Biochemist: A tryptophan sits near the start of this target, a PemK/MazF family toxin from a type II toxin-antitoxin system of Arcanobacterium.

The target reads: MNIWNRLTHTVVDIGKQTLTSAFKSSSSTTKKRQPRRVQPRQQTLPGPNQPACEYNLRQLGLPEFSYRPVRDATPDPGEVVWTWVPYEENDGRGKDRPVLVVAMYGPDHVVFAQTTSQDHDHDAQDEARWGRYWMDIGSGNWDAQHRPSEVRLNRLMITHINQIRRTGGQLDQAIFARVIAAIKHYLR

The starting minibinder, 88 residues long, reads: NDDDDLLLVRIIIRLLDDDDEIVTLEFEIPIRALDDDGNGIQFITGRNDDGIDFDVAVFRSNDNYVIVIFFSFEGEDYEVTVTIPVPQ

In silico complex, binder last:
Amino acid sequence: MNIWNRLTHTVVDIGKQTLTSAFKSSSSTTKKRQPRRVQPRQQTLPGPNQPACEYNLRQLGLPEFSYRPVRDATPDPGEVVWTWVPYEENDGRGKDRPVLVVAMYGPDHVVFAQTTSQDHDHDAQDEARWGRYWMDIGSGNWDAQHRPSEVRLNRLMITHINQIRRTGGQLDQAIFARVIAAIKHYLR
Amino acid sequence: NDDDDLLLVRIIIRLLDDDDEIVTLEFEIPIRALDDDGNGIQFITGRNDDGIDFDVAVFRSNDNYVIVIFFSFEGEDYEVTVTIPVPQ
């Protein structure tokens, strides 16, 4: 007796033309950053008055992703919120931007992926370098002009909930599911 | 005891390789039943018998499971969405 309750078999045919037009992107690039330095076993989490920092997967492990965009006292996974995001150079510069909450970390922190709307200054250059690592997420209340937005798939950050300004904006379940599966794929 | 909340879904994907030959890839995805609370997404990471890593998200939409699978093959990334009815 099969101990699984039910077995479902699905066949999907994907032709070259469909894959080329629907899924194929420019060549996949591995990370463009320098190799990571060896770091202490535990990452120090940013305090309530400190900016976000990179989420160190080696020290903290893969986040416990979830989808829970409900109105309660804390920002929840699935919401798009505003916070200060340091530039990758980590030189004290950064900018306030919308971000997607992808997971909680303990009682006081969230893990997020940054977003961008159509950025008038440098999006074309960023798309040329990061094209397959950005995914369209549509528009919503996180942008006053409701411009289409994209989420970055290959960089996670962590911040204290006190650094977050909520918008009431959230992703649909289907879009969030795609984003997380893609993030997991590219952070592999 | 049987576990009536667990489904085994086999997704079979045919695609063209670098030599324009048809390749068939199989992915076996164990799905826990997703109750109707509206916010459940199941995230699954695995590797198939051909050594291809994959990442899956599964959620329920009405009377269907929607399964999104990501994998790479020969340097190309693939995203495939499959919808199956929730078994009675």

How do they meet?

Structural biologist: The binder's strands lie against the target's C-terminal helix, around Gln173 to Tyr186, and also touch its N-terminal stretch, including that tryptophan, Trp4. All structures and binding effects here are computed predictions, not laboratory measurements.

Biochemist: What does the mutant R10E/I44M/A57V/F70L do?

Structural biologist: It is predicted to diminish binding sharply, and no reliable pose emerges. In the starting binder, Ala57 rests on target Ala177 and Phe70 on target Ala181, Ala182 and His185, while Arg10 and Ile44 only graze the target. Valine might crowd the helix, but no edit can be singled out.

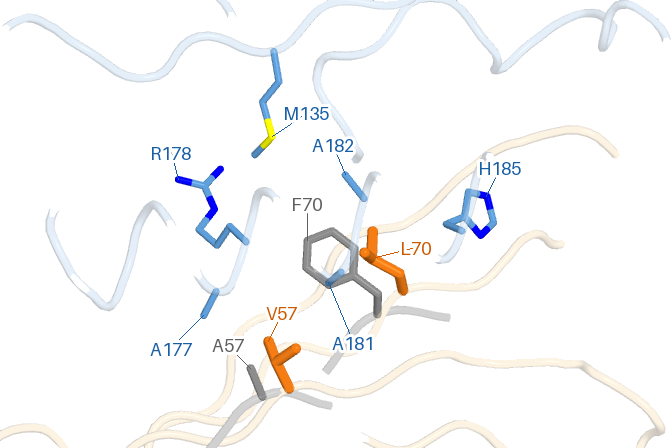
F70L and A57V near target Ala177, Ala181 and His185, with old side chains gray, new ones orange and target residues blue. Here and below, any dashes link polar atoms that lie close in one sampled model; some don't hold up in repeat predictions, and the text doesn't count them.

Biochemist: And I12N/E79Q, again on the starting design?

Structural biologist: Predicted binding is about unchanged. The pose shifts, and binder position 12 trades packing on target Val11 for backbone hydrogen bonds with Thr10 and Val12. Binder Gln79 replaces a salt bridge to target Arg178 with hydrogen bonds and packing, which may compensate.

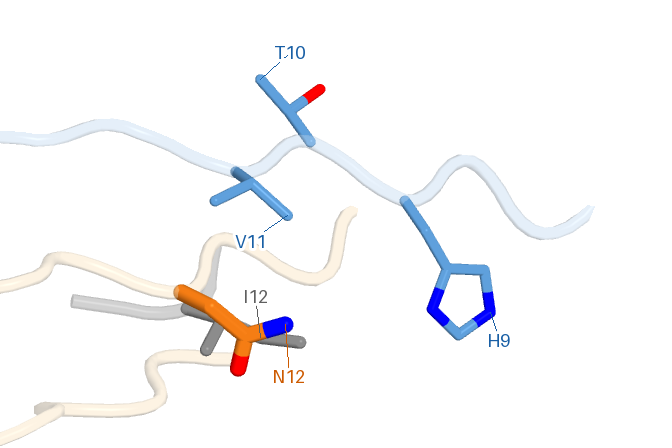
I12N beside target His9, Thr10 and Val11.

Biochemist: What about T81I alone?

Structural biologist: This is predicted to boost binding, making it the best design so far. In the binder's sixth strand, Thr81 has no lasting contact, whereas isoleucine packs on target Arg178, probably favoring the hydrocarbon part of that long side chain. The pose also moves, bringing binder Leu15 and Tyr78 against target Ile14.

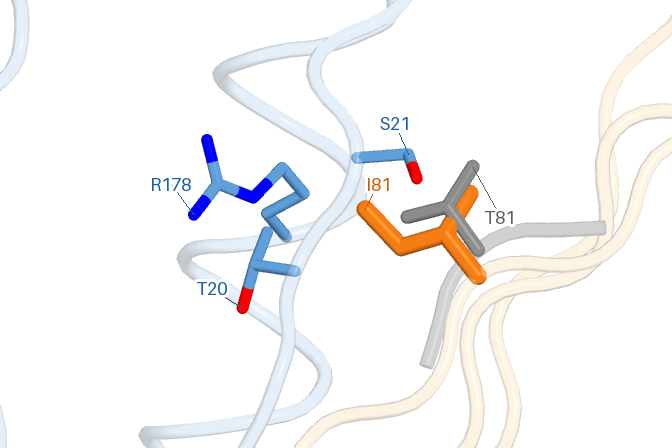
T81I with target Thr20, Ser21 and Arg178.

Biochemist: Suppose we add I13V/N39Q/F59Y/E76K.

Structural biologist: Together they are predicted to boost binding, and all are carried forward. The binder's loop residue 39, once marginal, gains a backbone hydrogen bond to target Gln173, and Tyr59 covers target Gln173, Ala174 and Ala177 as phenylalanine does. In a shifted pose, binder residue 13 moves from target Ile14 to Leu7, and Lys76 reaches target Asn5. The credit belongs to the group.

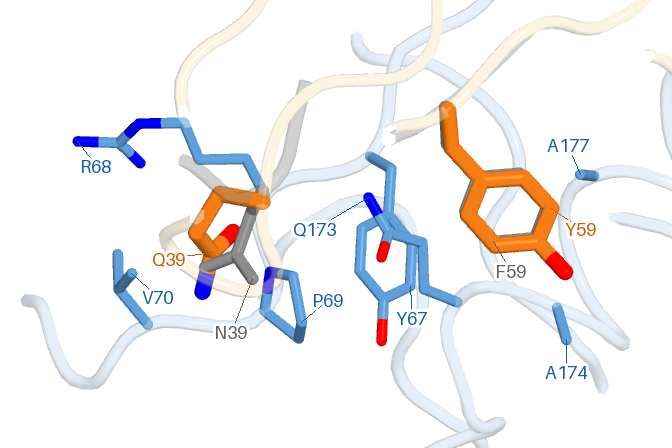
N39Q and F59Y near target Tyr67, Gln173, Ala174 and Ala177, with the old binder laid onto the new pose.

Biochemist: How does T45S/F70V fare on that background?

Structural biologist: The pair is predicted to boost binding and becomes the best design so far. Binder Ser45 keeps threonine's hydrogen bond to target Lys184. Val70 still touches target Trp4, Ala181 and His185, but gives up the ring's contacts with Met135, Arg178 and Ala182. Binder Asp77 gains a hydrogen bond to His185, so smaller side chains may let neighbors settle, though neither edit is isolated.

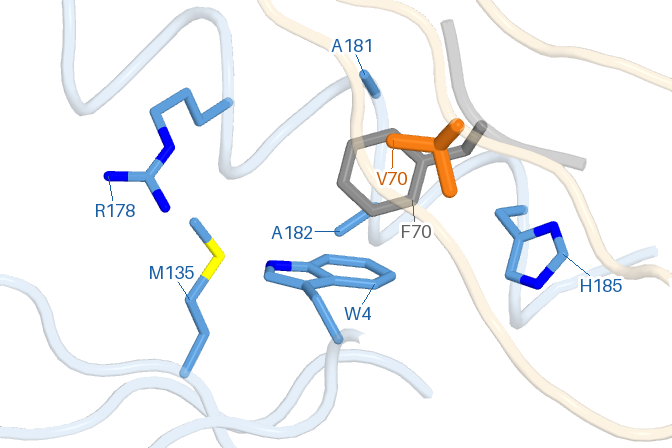
F70V among target Trp4, Met135, Ala181 and His185.

Biochemist: What comes of R14Y/G40S/D55S/D77N?

Structural biologist: Little changes in predicted binding, so the edits are dropped. Binder Tyr14 and Ser40 preserve their backbone bonds. Ser55 turns a salt bridge to target Arg188 into a hydrogen bond, and Asn77 still bonds to target Asn5, His185 and Tyr186. Neutral polar groups seem able to stand in for these aspartates.

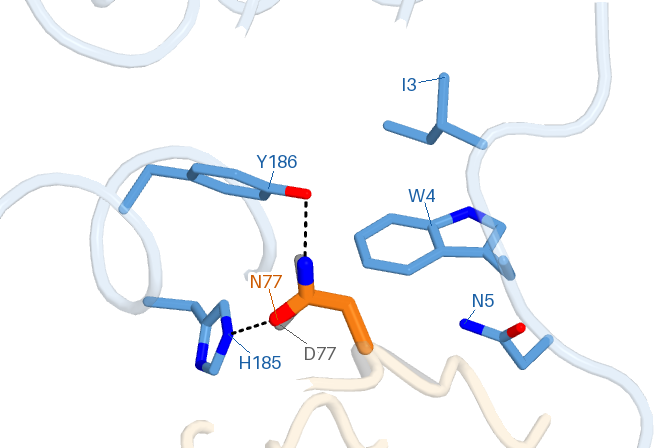
D77N beside target Trp4, Asn5, His185 and Tyr186.

Biochemist: And L8H/I12N/L15S/R47Q?

Structural biologist: Binding is predicted to hold steady, and the best design so far stands. Along the binder's first strand, His8 gains a backbone bond with target Gly15, Asn12 keeps the one with target Val11, and Ser15 loses leucine's packing on target Leu7. Binder position 47 stays out of steady contact. Gains and losses may cancel.

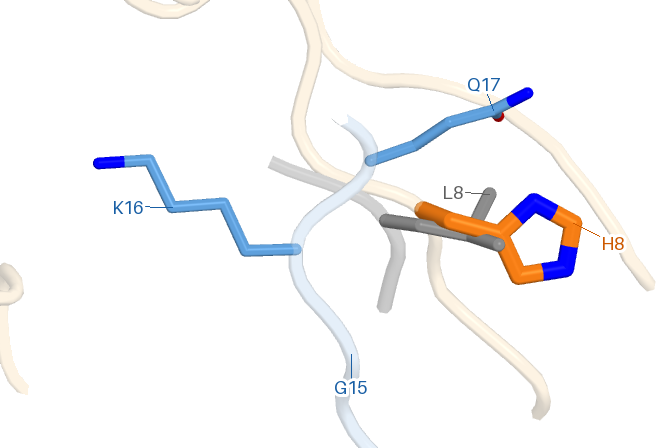
L8H near target Gly15, Lys16 and Gln17.

Biochemist: What happens with F43Y/R60H?

Structural biologist: That mutant is predicted to diminish binding and is set aside. Binder Phe43, in the third strand, nestles against target Phe65, Ser66, Phe176 and Ile180. In a shifted pose, tyrosine loses Ser66 and Phe176 and touches Lys184. Its hydroxyl plausibly suits this oily patch poorly, although the edit at binder position 60, which only brushes target Gln173 either way, could contribute.

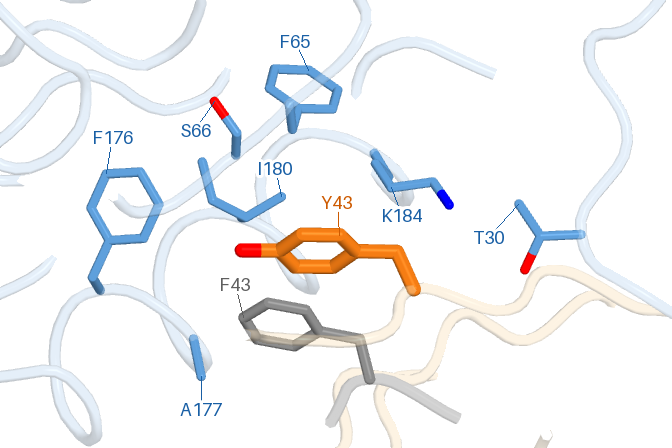
F43Y against target Phe65, Phe176, Ile180 and Lys184.

Biochemist: Does S72H by itself matter?

Structural biologist: It is predicted to leave binding much as it is, and is not kept. Serine and histidine at this fifth-strand binder position both merely skim target His185. The binder's first strand rearranges its contacts, with no evident net benefit.

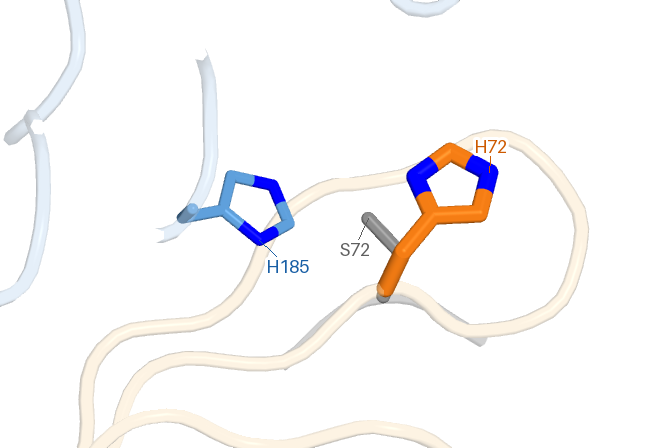
S72H by target His185, with the old binder laid onto the new pose.

Biochemist: What if Q39N/Y59F/V70F/K76E restores some starting residues?

Structural biologist: The reversal is predicted to diminish binding, so it is discarded. The pose shifts, binder residue 39 loses its backbone bond to target Gln173, and positions 70 and 76 lose target Trp4 and Asn5 respectively. Binder Phe59 packs as tyrosine does. This supports the earlier edits as a set.

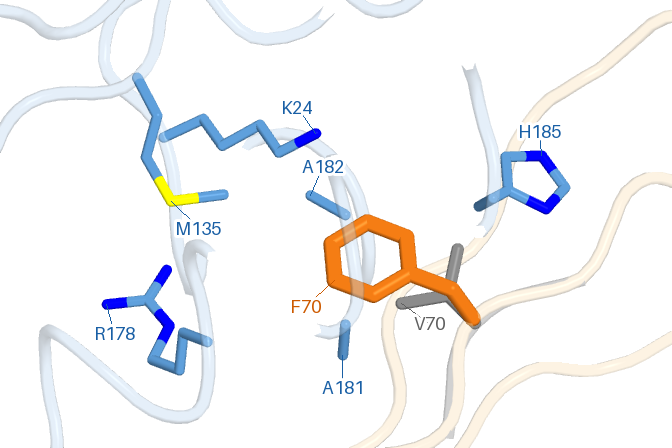
V70F near target Ala181, Ala182 and His185, with the old binder laid onto the new pose.

Biochemist: How about Q39L/R47Y/V82D/I84M?

Structural biologist: The predicted effect on binding is neutral, and nothing is carried forward. Binder Leu39 swaps the Gln173 bond for packing on target Tyr67, and the previously idle position 47 meets target Lys31 to Arg33. Binder Asp82 leaves target Val12 for a salt bridge with Lys16, while Met84 moves from target Ile14 to Thr18. The pose shifts, and the target's N-terminal stretch appears to accept several pairings.

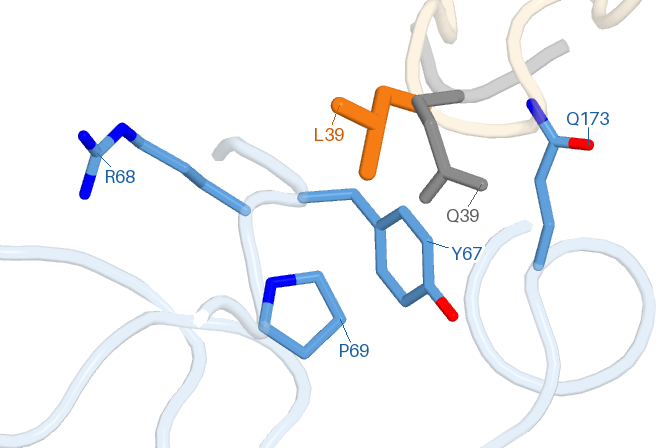
Q39L near target Tyr67, Pro69 and Gln173, with the old binder laid onto the new pose.

Biochemist: What do you expect from L6A/D55L?

Structural biologist: It is predicted to diminish binding greatly and is dropped. Binder Ala6 gains contacts with target Gln17, Leu19 and Phe23. Leu55, in the fourth strand, packs on target Lys184 and His185 but loses the salt bridge to Arg188, and neighboring binder Phe54 loses its backbone bond to that arginine. Since the mutant with serine at 55 holds up, lost polarity is the likelier cause, though unproven.

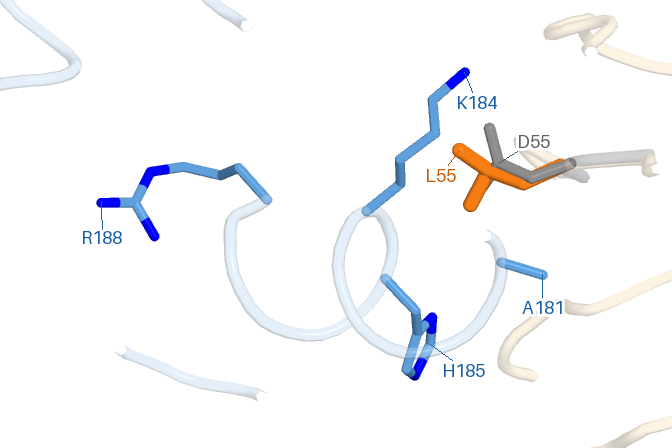
D55L beside target Lys184, His185 and Arg188.

Biochemist: And I12G/V13G/G38E/S45Y?

Structural biologist: No real change in binding is predicted, so the best design so far remains. Binder Gly12 moves its backbone bond from target Val11 to Thr10, Gly13 loses packing on target Leu7, and Glu38 loses the bond to target Gln173. Binder Tyr45 leaves target Lys184 for Arg188, while Asp55 forms a salt bridge with that lysine, perhaps offsetting the losses.

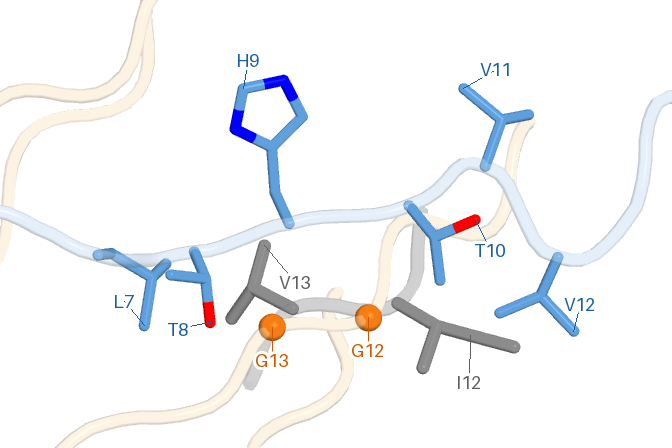
I12G and V13G along target Leu7 to Val12.

Biochemist: What does I44V do?

Structural biologist: Predicted binding stays level, and the edit is not adopted. Either side chain at binder position 44 hardly reaches target Lys184. Binder Phe43 loses target Ser66 and Phe176 here too, so those losses alone cannot explain the F43Y/R60H result.

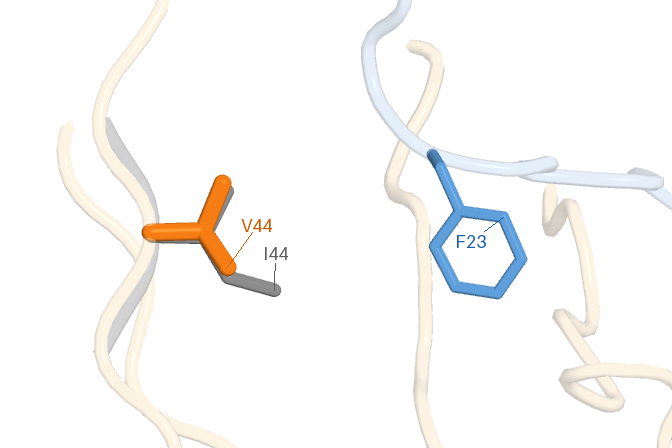
I44V with target Phe23.

Biochemist: And I11F/I12V/K76Y/E79R?

Structural biologist: These edits are predicted to diminish binding severely, leaving no trustworthy pose. Beforehand, binder Glu79 engages target Trp4 and forms a salt bridge with Arg178. Arginine there could repel Arg178, whereas neutral glutamine is tolerated in an earlier mutant. Yet binder Lys76's contact with target Asn5 is also at stake, as is the first strand's backbone pairing, so the cause is uncertain.

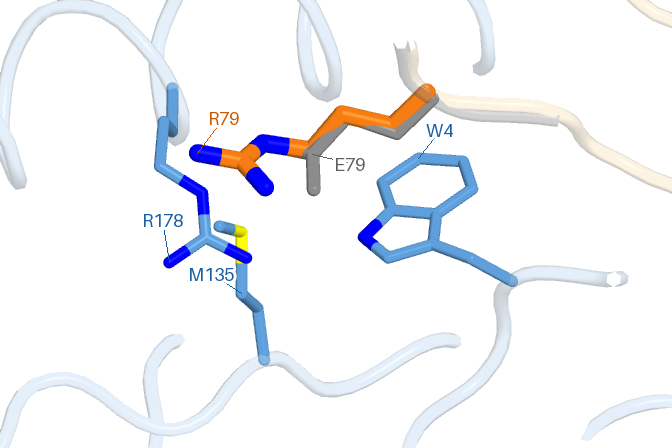
E79R near target Trp4, Met135 and Arg178, with the mutant laid onto the earlier design's pose.

Biochemist: Which design comes out best overall?

Structural biologist: The one carrying I13V/N39Q/T45S/F59Y/F70V/E76K/T81I, predicted to bind far better than the start, with a confidently modelled interface.

Its sequence is: NDDDDLLLVRIIVRLLDDDDEIVTLEFEIPIRALDDDGQGIQFISGRNDDGIDFDVAVYRSNDNYVIVIVFSFEGKDYEVIVTIPVPQ

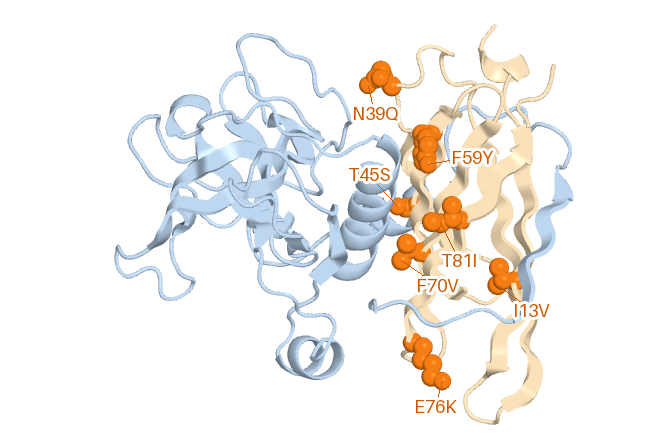
The whole final complex, with the target pale blue, the binder pale orange and side chains that differ from the start as orange spheres.

Biochemist: So what does this target want from a binder?

Structural biologist: The predictions favor nonpolar cover for its helix, with polar partners alongside. On the binder, that means isoleucine at 81 against target Arg178, the clearest single gain, and phenylalanine at 43 against Phe65 and Ile180. The best design also has a ring at 59, alanine at 57 and valine at 70 over the helix's alanines, with loop 38 to 40 bonding to target Gln173.

Binder positions 55, 77 and 79 favor acidic or neutral polar side chains, facing target Arg188, His185 and Arg178 respectively. The first strand pairs largely through its backbone and tolerates varied side chains. Leucine at 55, arginine at 79, tyrosine at 43 and extra bulk at 57 are best avoided, though each is implicated only alongside other edits.